Scientist: The target is the DH domain of human Rho guanine nucleotide exchange factor 7: YYNVVLQNILETENEYSKELQTVLSTYLRPLQTSEKLSSANISYLMGNLEEICSFQQMLVQSLEECTKLPEAQQRVGGCFLNLMPQMKTLYLTYCANHPSAVNVLTEHSEELGEFMETKGASSPGILVLTTGLSKPFMRLDKYPTLLKELERHMEDYHTDRQDIQKSMAAFKNLSAQCQEV

The starting nanobody, numbered sequentially along its chain, is: QVQLVESGGGLVQAGGSLRLSCAASRYTSRFVLGAWFRRAPGKEREFVAAINGYIGLAYYADSVKGRFTISRDHAKNTVSLQMNSLRPEDTAVYYCAIPKGDNTDVDADDNFYWGQGTRVTVSA

Computed backbone of the complex, before any changes:
Amino acid sequence: YYNVVLQNILETENEYSKELQTVLSTYLRPLQTSEKLSSANISYLMGNLEEICSFQQMLVQSLEECTKLPEAQQRVGGCFLNLMPQMKTLYLTYCANHPSAVNVLTEHSEELGEFMETKGASSPGILVLTTGLSKPFMRLDKYPTLLKELERHMEDYHTDRQDIQKSMAAFKNLSAQCQEV
Amino acid sequence: QVQLVESGGGLVQAGGSLRLSCAASRYTSRFVLGAWFRRAPGKEREFVAAINGYIGLAYYADSVKGRFTISRDHAKNTVSLQMNSLRPEDTAVYYCAIPKGDNTDVDADDNFYWGQGTRVTVSA
Repeated sequence: YYNVVLQNILETENEYSKELQTVLSTYLRPLQTSEKLSSANISYLMGNLEEICSFQQMLVQSLEECTKLPEAQQRVGGCFLNLMPQMKTLYLTYCANHPSAVNVLTEHSEELGEFMETKGASSPGILVLTTGLSKPFMRLDKYPTLLKELERHMEDYHTDRQDIQKSMAAFKNLSAQCQEV
Repeated sequence: QVQLVESGGGLVQAGGSLRLSCAASRYTSRFVLGAWFRRAPGKEREFVAAINGYIGLAYYADSVKGRFTISRDHAKNTVSLQMNSLRPEDTAVYYCAIPKGDNTDVDADDNFYWGQGTRVTVSA
């Protein structure tokens, strides 16, 4: 059961990484080149999503390498803790930009919705865009639950248990800090 | 097994108001999206309103803009639709919908949890 839970964490991390890539490549980069919005408004809309996407691809690779080890040697909690300073910086920056992104979405809702639909988004296209921009918040909220399930299926003596517990606490704190902005 | 229960439907005169509510049971996550759809007799289901749970934006079909207000109560895990200035053409069965995951494609019925619907009848 530990291996099933870990494989689910890896699969959903890969899905999240691909979803960010899709938001950028299918919608936001074409929007940027379309000149429909000013470059300042595009910057507000995107925030640091490019940097988050690059980081998440590296995280997927790190988790893949971890899953190649025997279960007793896997350090998933350690992997997250080692990367936690970078994750905090990236996600707090994205969250701090949130009010600016909302202003652009509110002021340009009709144009953005229509643009999204020209790029293949289902109607109403603004919902596809706003959900796409929500994905970092959504993923951040899931980490404590995912890590708790992994902990529940660990052997009592597994050396990664304390790091899992520390990672869960760190993600809970990070998620709470993002919700305050 | 997520279950959605709509309430607040009924018979109302034109110009009146109703408030629909949707409660989700066994749903432990924050809503990505809460949405209302409606089906009038002899017509296809149409989008009415949606609210994004993380960004806090609401979006409305043109036919209801300015008259309907969608809201959510995170603590109670509910999505509500305040319907004002009702017209006979608003007569329909109203359905609450919540994505099964992070699906935002309103045309992908298989990816939503749906309520059984609540009937709204607006008399002339």

Colleague: All structures and outcomes here come from predictions rather than measurements.

Scientist: What does Y54N, in the binder's CDR2, do to binding?

Colleague: It weakens predicted binding. Tyr54 lies against the target's Ser134, Phe137 and Met138 and hydrogen-bonds to Asp141. Asparagine trades all that for a hydrogen bond to target His98, and is probably too small to cover this helical patch.

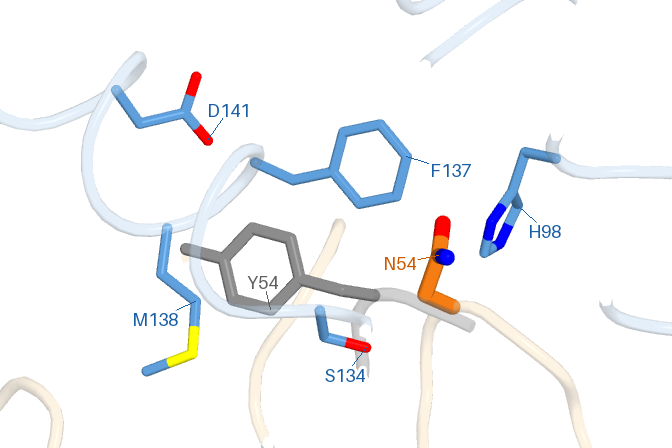
Y54N near target His98, Ser134, Phe137, Met138 and Asp141, with the old side chain gray, the new one orange and target residues blue. Here and below, any dashes link polar atoms that lie close in one sampled model; the text counts only contacts that most of the models share.

Scientist: What consequence does R30S in CDR1 have, together with D107N and D109E in CDR3?

Colleague: Predicted binding becomes stronger, making this the running best. Asp107 only grazed target Ser122, whereas Asn107 meets Ser123 and hydrogen-bonds to its backbone. Ser30 gives up arginine's faint contact with target Asp141 and Gln179, and position 109 has no stable partner either way. This variant alone cannot show which substitution helps.

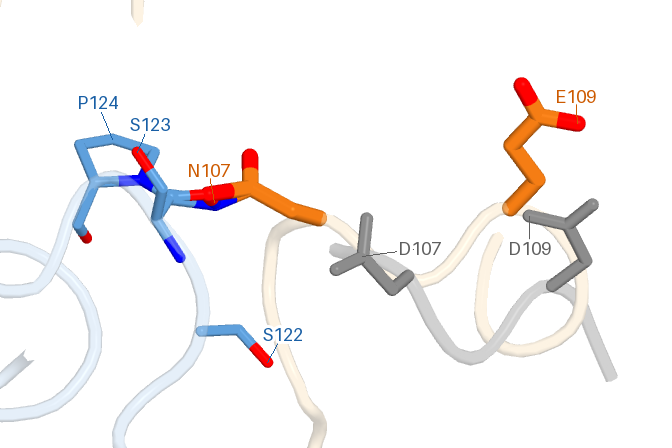
D107N and D109E, with target Ser122, Ser123 and Pro124.

Scientist: Would you expect adding I55Q in CDR2, with D102Q and N103H in CDR3, to destabilise the complex?

Colleague: Yes, the modelled complex is less stable. Ile55 rested against target His98, Thr130 and Leu133; glutamine hydrogen-bonds to His98 and Ser134 in a shifted pose. Both new CDR3 residues form backbone hydrogen bonds with target Lys135, but Asp102's salt bridge to target Lys142 disappears. The new bonds may not repay the lost nonpolar contact and charge pairing.

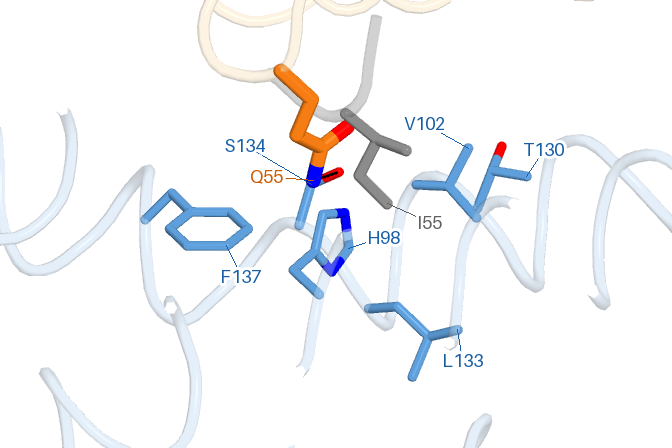
I55Q, with target His98, Val102, Thr130, Leu133, Ser134 and Phe137.

Scientist: Does V32L, in CDR1, reduce affinity?

Colleague: Yes, it probably reduces predicted affinity. Both side chains touch target Thr131 and Met138, and CDR3 even gains contacts, so the contacts don't explain the result.

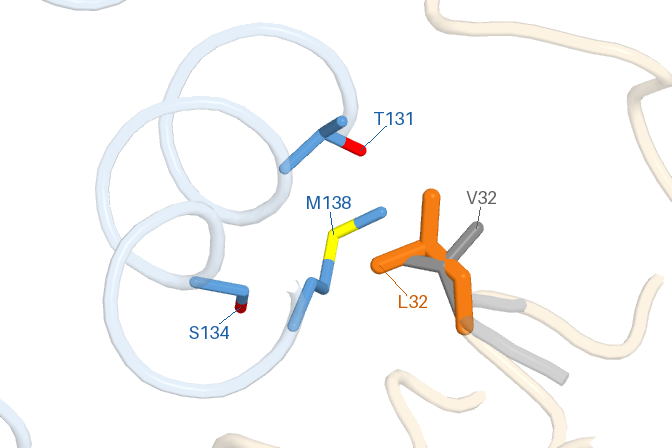
V32L, with target Thr131, Ser134 and Met138.

Scientist: What do N52L and L57I in CDR2, plus N107S, do to binding?

Colleague: They weaken predicted binding greatly, and the binder can no longer be placed reliably. Previously, Asn52 hydrogen-bonded to the target's Ser134 and Thr130 backbone, Leu57 touched its Val102 and Leu105, and Asn107 bonded to its Ser123. Leucine cannot replace Asn52's side-chain hydrogen bonds, which is one plausible cause, though the other substitutions could contribute.

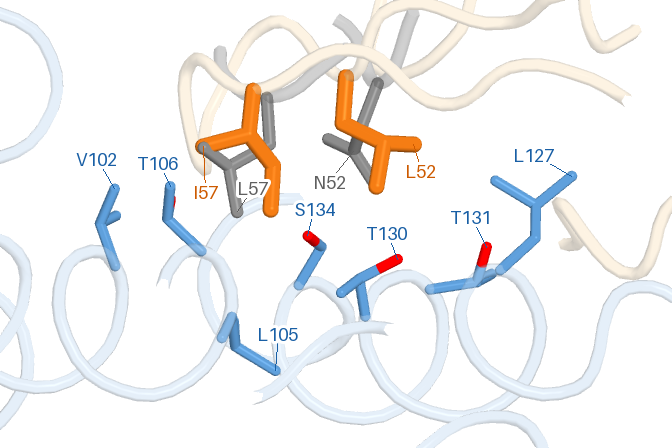
N52L and L57I, with target residues including Val102, Leu105, Thr130 and Ser134.

Scientist: What consequence does the reversion N107D have by itself?

Colleague: Computed binding becomes stronger, and this is the new running best. Aspartate loses the bond to target Ser123 and finds no lasting replacement, so the contacts offer no explanation. It does suggest that the earlier gain came from R30S, D109E or both, which remain in place.

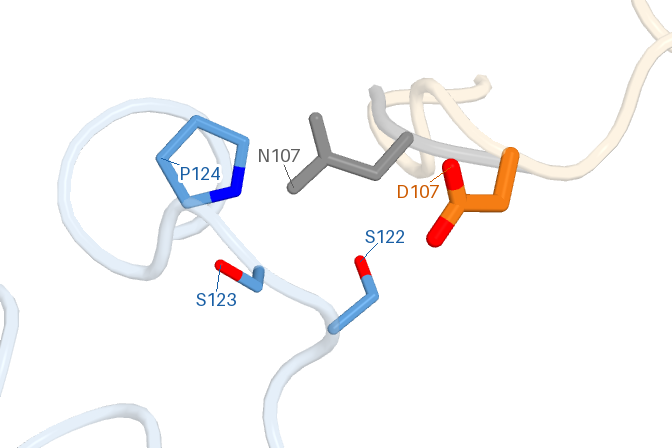
N107D, with target Ser122, Ser123 and Pro124.

Scientist: Would you expect Y54W to destabilise the complex?

Colleague: No, predicted stability stays about the same, and the running best keeps tyrosine. Tryptophan covers target Ser134, Phe137 and Met138 too, and touches Asp141 and Gln179, without tyrosine's hydrogen bond. Taken with Y54N, that suggests a broad aromatic face matters more than the hydroxyl.

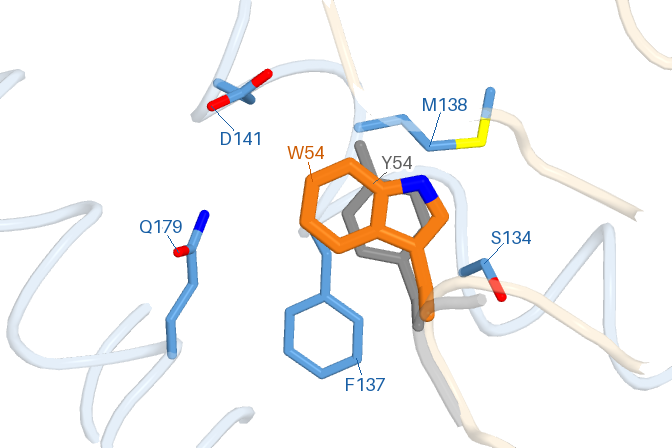
Y54W, with target Ser134, Phe137, Met138, Asp141 and Gln179.

Scientist: Does L57F, with V106I and D107N in CDR3, reduce affinity?

Colleague: No, predicted affinity rises, and all three are carried forward. Leu57 touched target Leu105, while phenylalanine also reaches Ile126 and Thr130. Ile106 meets target Pro124 as valine did, and Asn107 has no consistent partner here. The ring may fill this largely nonpolar surface better, but its effect isn't isolated.

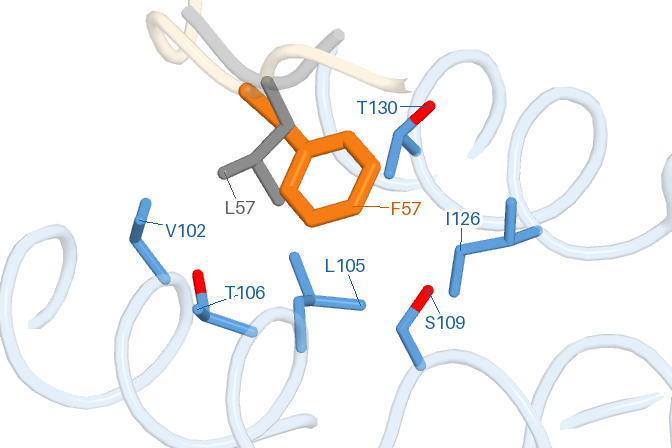
L57F, with target residues including Leu105, Ile126 and Thr130.

Scientist: What does I55A do to binding?

Colleague: It weakens modelled binding sharply. Ile55 nestles among target His98, Thr130, Ser134 and Phe137, with a backbone hydrogen bond to His98; alanine only skims the site. The binder's Asn52 gains hydrogen bonds, but these apparently cannot compensate for the missing hydrophobic bulk.

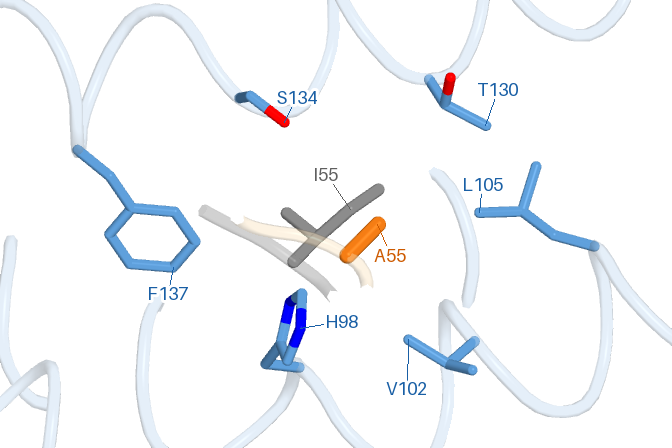
I55A, with target residues including His98, Thr130, Ser134 and Phe137.

Scientist: What consequence does V32F have?

Colleague: Little; predicted binding is essentially unchanged, so valine stays. Phenylalanine keeps the contact with target Met138 and adds Thr131. Since leucine probably hurt in an earlier background, size alone doesn't seem to govern this position.

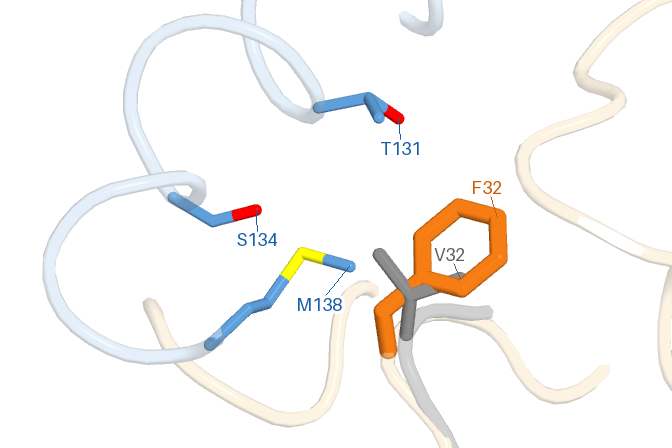
V32F, with target Thr131, Ser134 and Met138.

Scientist: Would you expect P99L, N103S and E109D, all in CDR3, to destabilise the complex?

Colleague: No, its computed stability holds about level, and the running best stands. None of these positions engages the target consistently, before or after. Elsewhere, binder Lys65 gains a salt bridge to target Glu110 while CDR3 gains some contacts and loses others, with no evident net benefit.

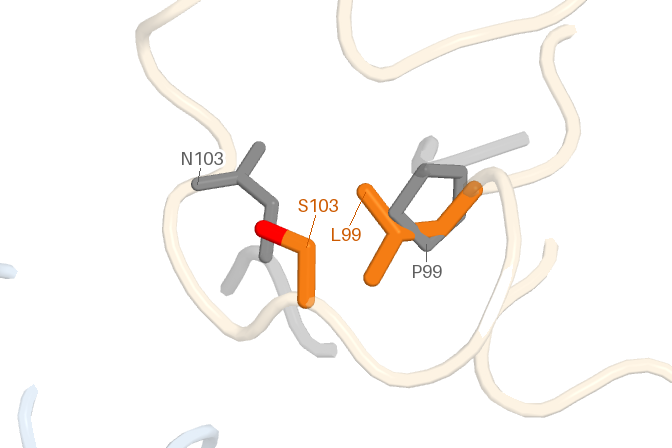
P99L and N103S, with no target residue near enough to draw.

Scientist: Do Y54N, I55N and Y59F, all in CDR2, reduce affinity?

Colleague: Yes, predicted affinity falls. Asn54 still meets target Ser134 and Phe137 but loses Met138 and Asp141. Asn55 hydrogen-bonds to target His98 and touches Val102, yet leaves Thr130, Ser134 and Phe137. Phe59 preserves tyrosine's contacts with target Pro124, Ile126 and Leu127. The asparagines are the likelier cause, since shrinking either position alone also hurt.

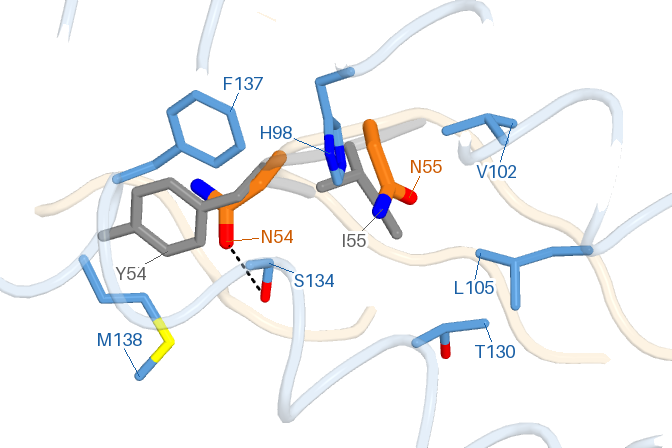
Y54N and I55N, with target residues including His98, Thr130, Ser134, Phe137 and Met138.

Scientist: What does A108N, in CDR3, do to binding?

Colleague: It strengthens predicted binding slightly and joins the running best. Neither residue keeps contact with the target, so the effect may be indirect, through the loop's shape. Binder Thr104 now hydrogen-bonds to target Thr131, and Asn107 to the target's Ser123 backbone, although Asp102 loses a salt bridge to target Lys135.

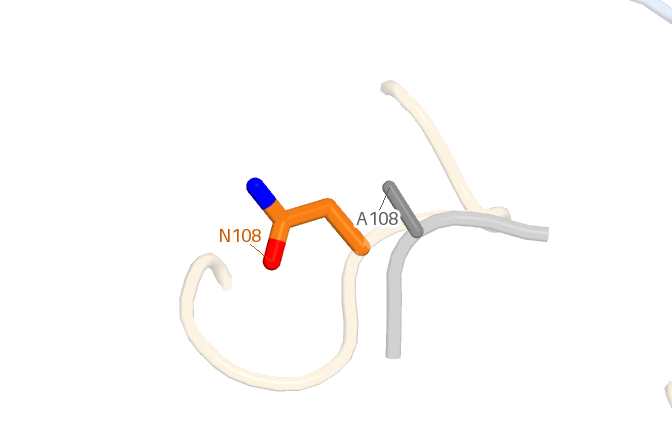
A108N, with no target residue near enough to draw.

Scientist: What consequence does F57I have, combined with T104V and N107R in CDR3?

Colleague: Predicted binding probably becomes weaker. Ile57 retains target Leu105 and Thr130 but exchanges Ile126 for Thr106. Val104 leans on target Leu127, Val128 and Thr131 without threonine's hydrogen bond, and Arg107 merely brushes target Ser122 and Ser123, losing the backbone bond. Any of these losses could contribute.

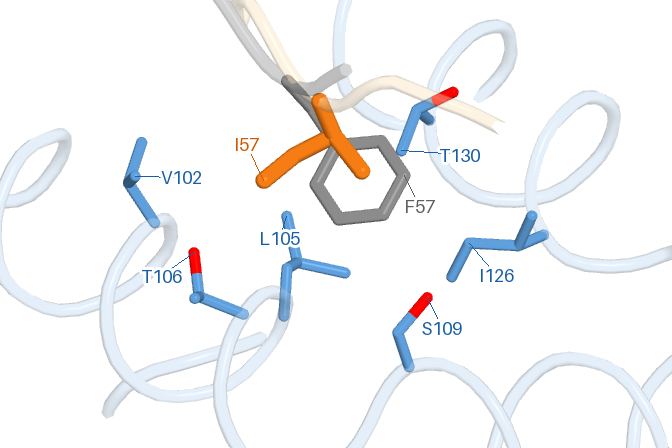
F57I, with target residues including Leu105, Thr106, Ile126 and Thr130.

Scientist: Which design is best overall?

Colleague: The one carrying R30S, L57F, V106I, D107N, A108N and D109E. It has a confidently modelled interface and is predicted to bind far better than the start: QVQLVESGGGLVQAGGSLRLSCAASRYTSSFVLGAWFRRAPGKEREFVAAINGYIGFAYYADSVKGRFTISRDHAKNTVSLQMNSLRPEDTAVYYCAIPKGDNTDINNEDNFYWGQGTRVTVSA

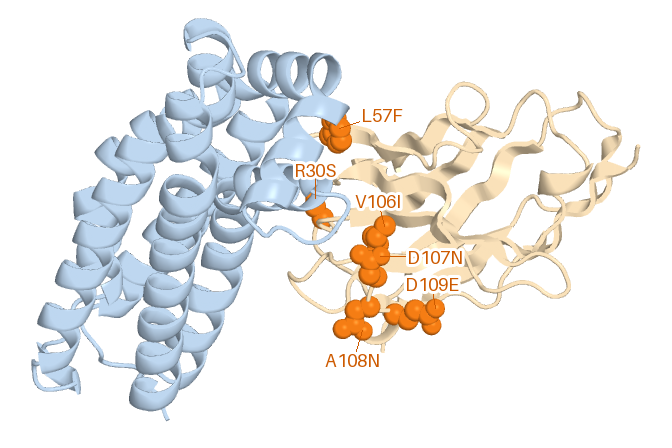
The whole final complex, with the target pale blue, the binder pale orange and side chains that differ from the start as orange spheres.

Scientist: So what does this target want from a binder?

Colleague: The predictions favor a CDR2 that covers the target's helices with substantial nonpolar side chains. The clearest cases are an aromatic at binder position 54, tyrosine or tryptophan, over target Phe137 and Met138, and isoleucine at 55, against target His98, Thr130 and Phe137. Phe57 beside target Leu105 and Ile126, and Asn52 hydrogen-bonding to target Thr130 and Ser134, also look favorable, though that evidence comes from combined substitutions. A ring at binder position 59 covers target Pro124, Ile126 and Leu127.

CDR3 adds polar contacts, from Asp102 to target Lys142 and from Thr104 to target Thr131, but these vary between models. The predictions argue against small or polar replacements at 54 and 55 and, less directly, against removing Asn52's hydrogen bonds. They show no benefit from enlarging Val32, and a new hydrogen bond does not by itself mean stronger predicted binding.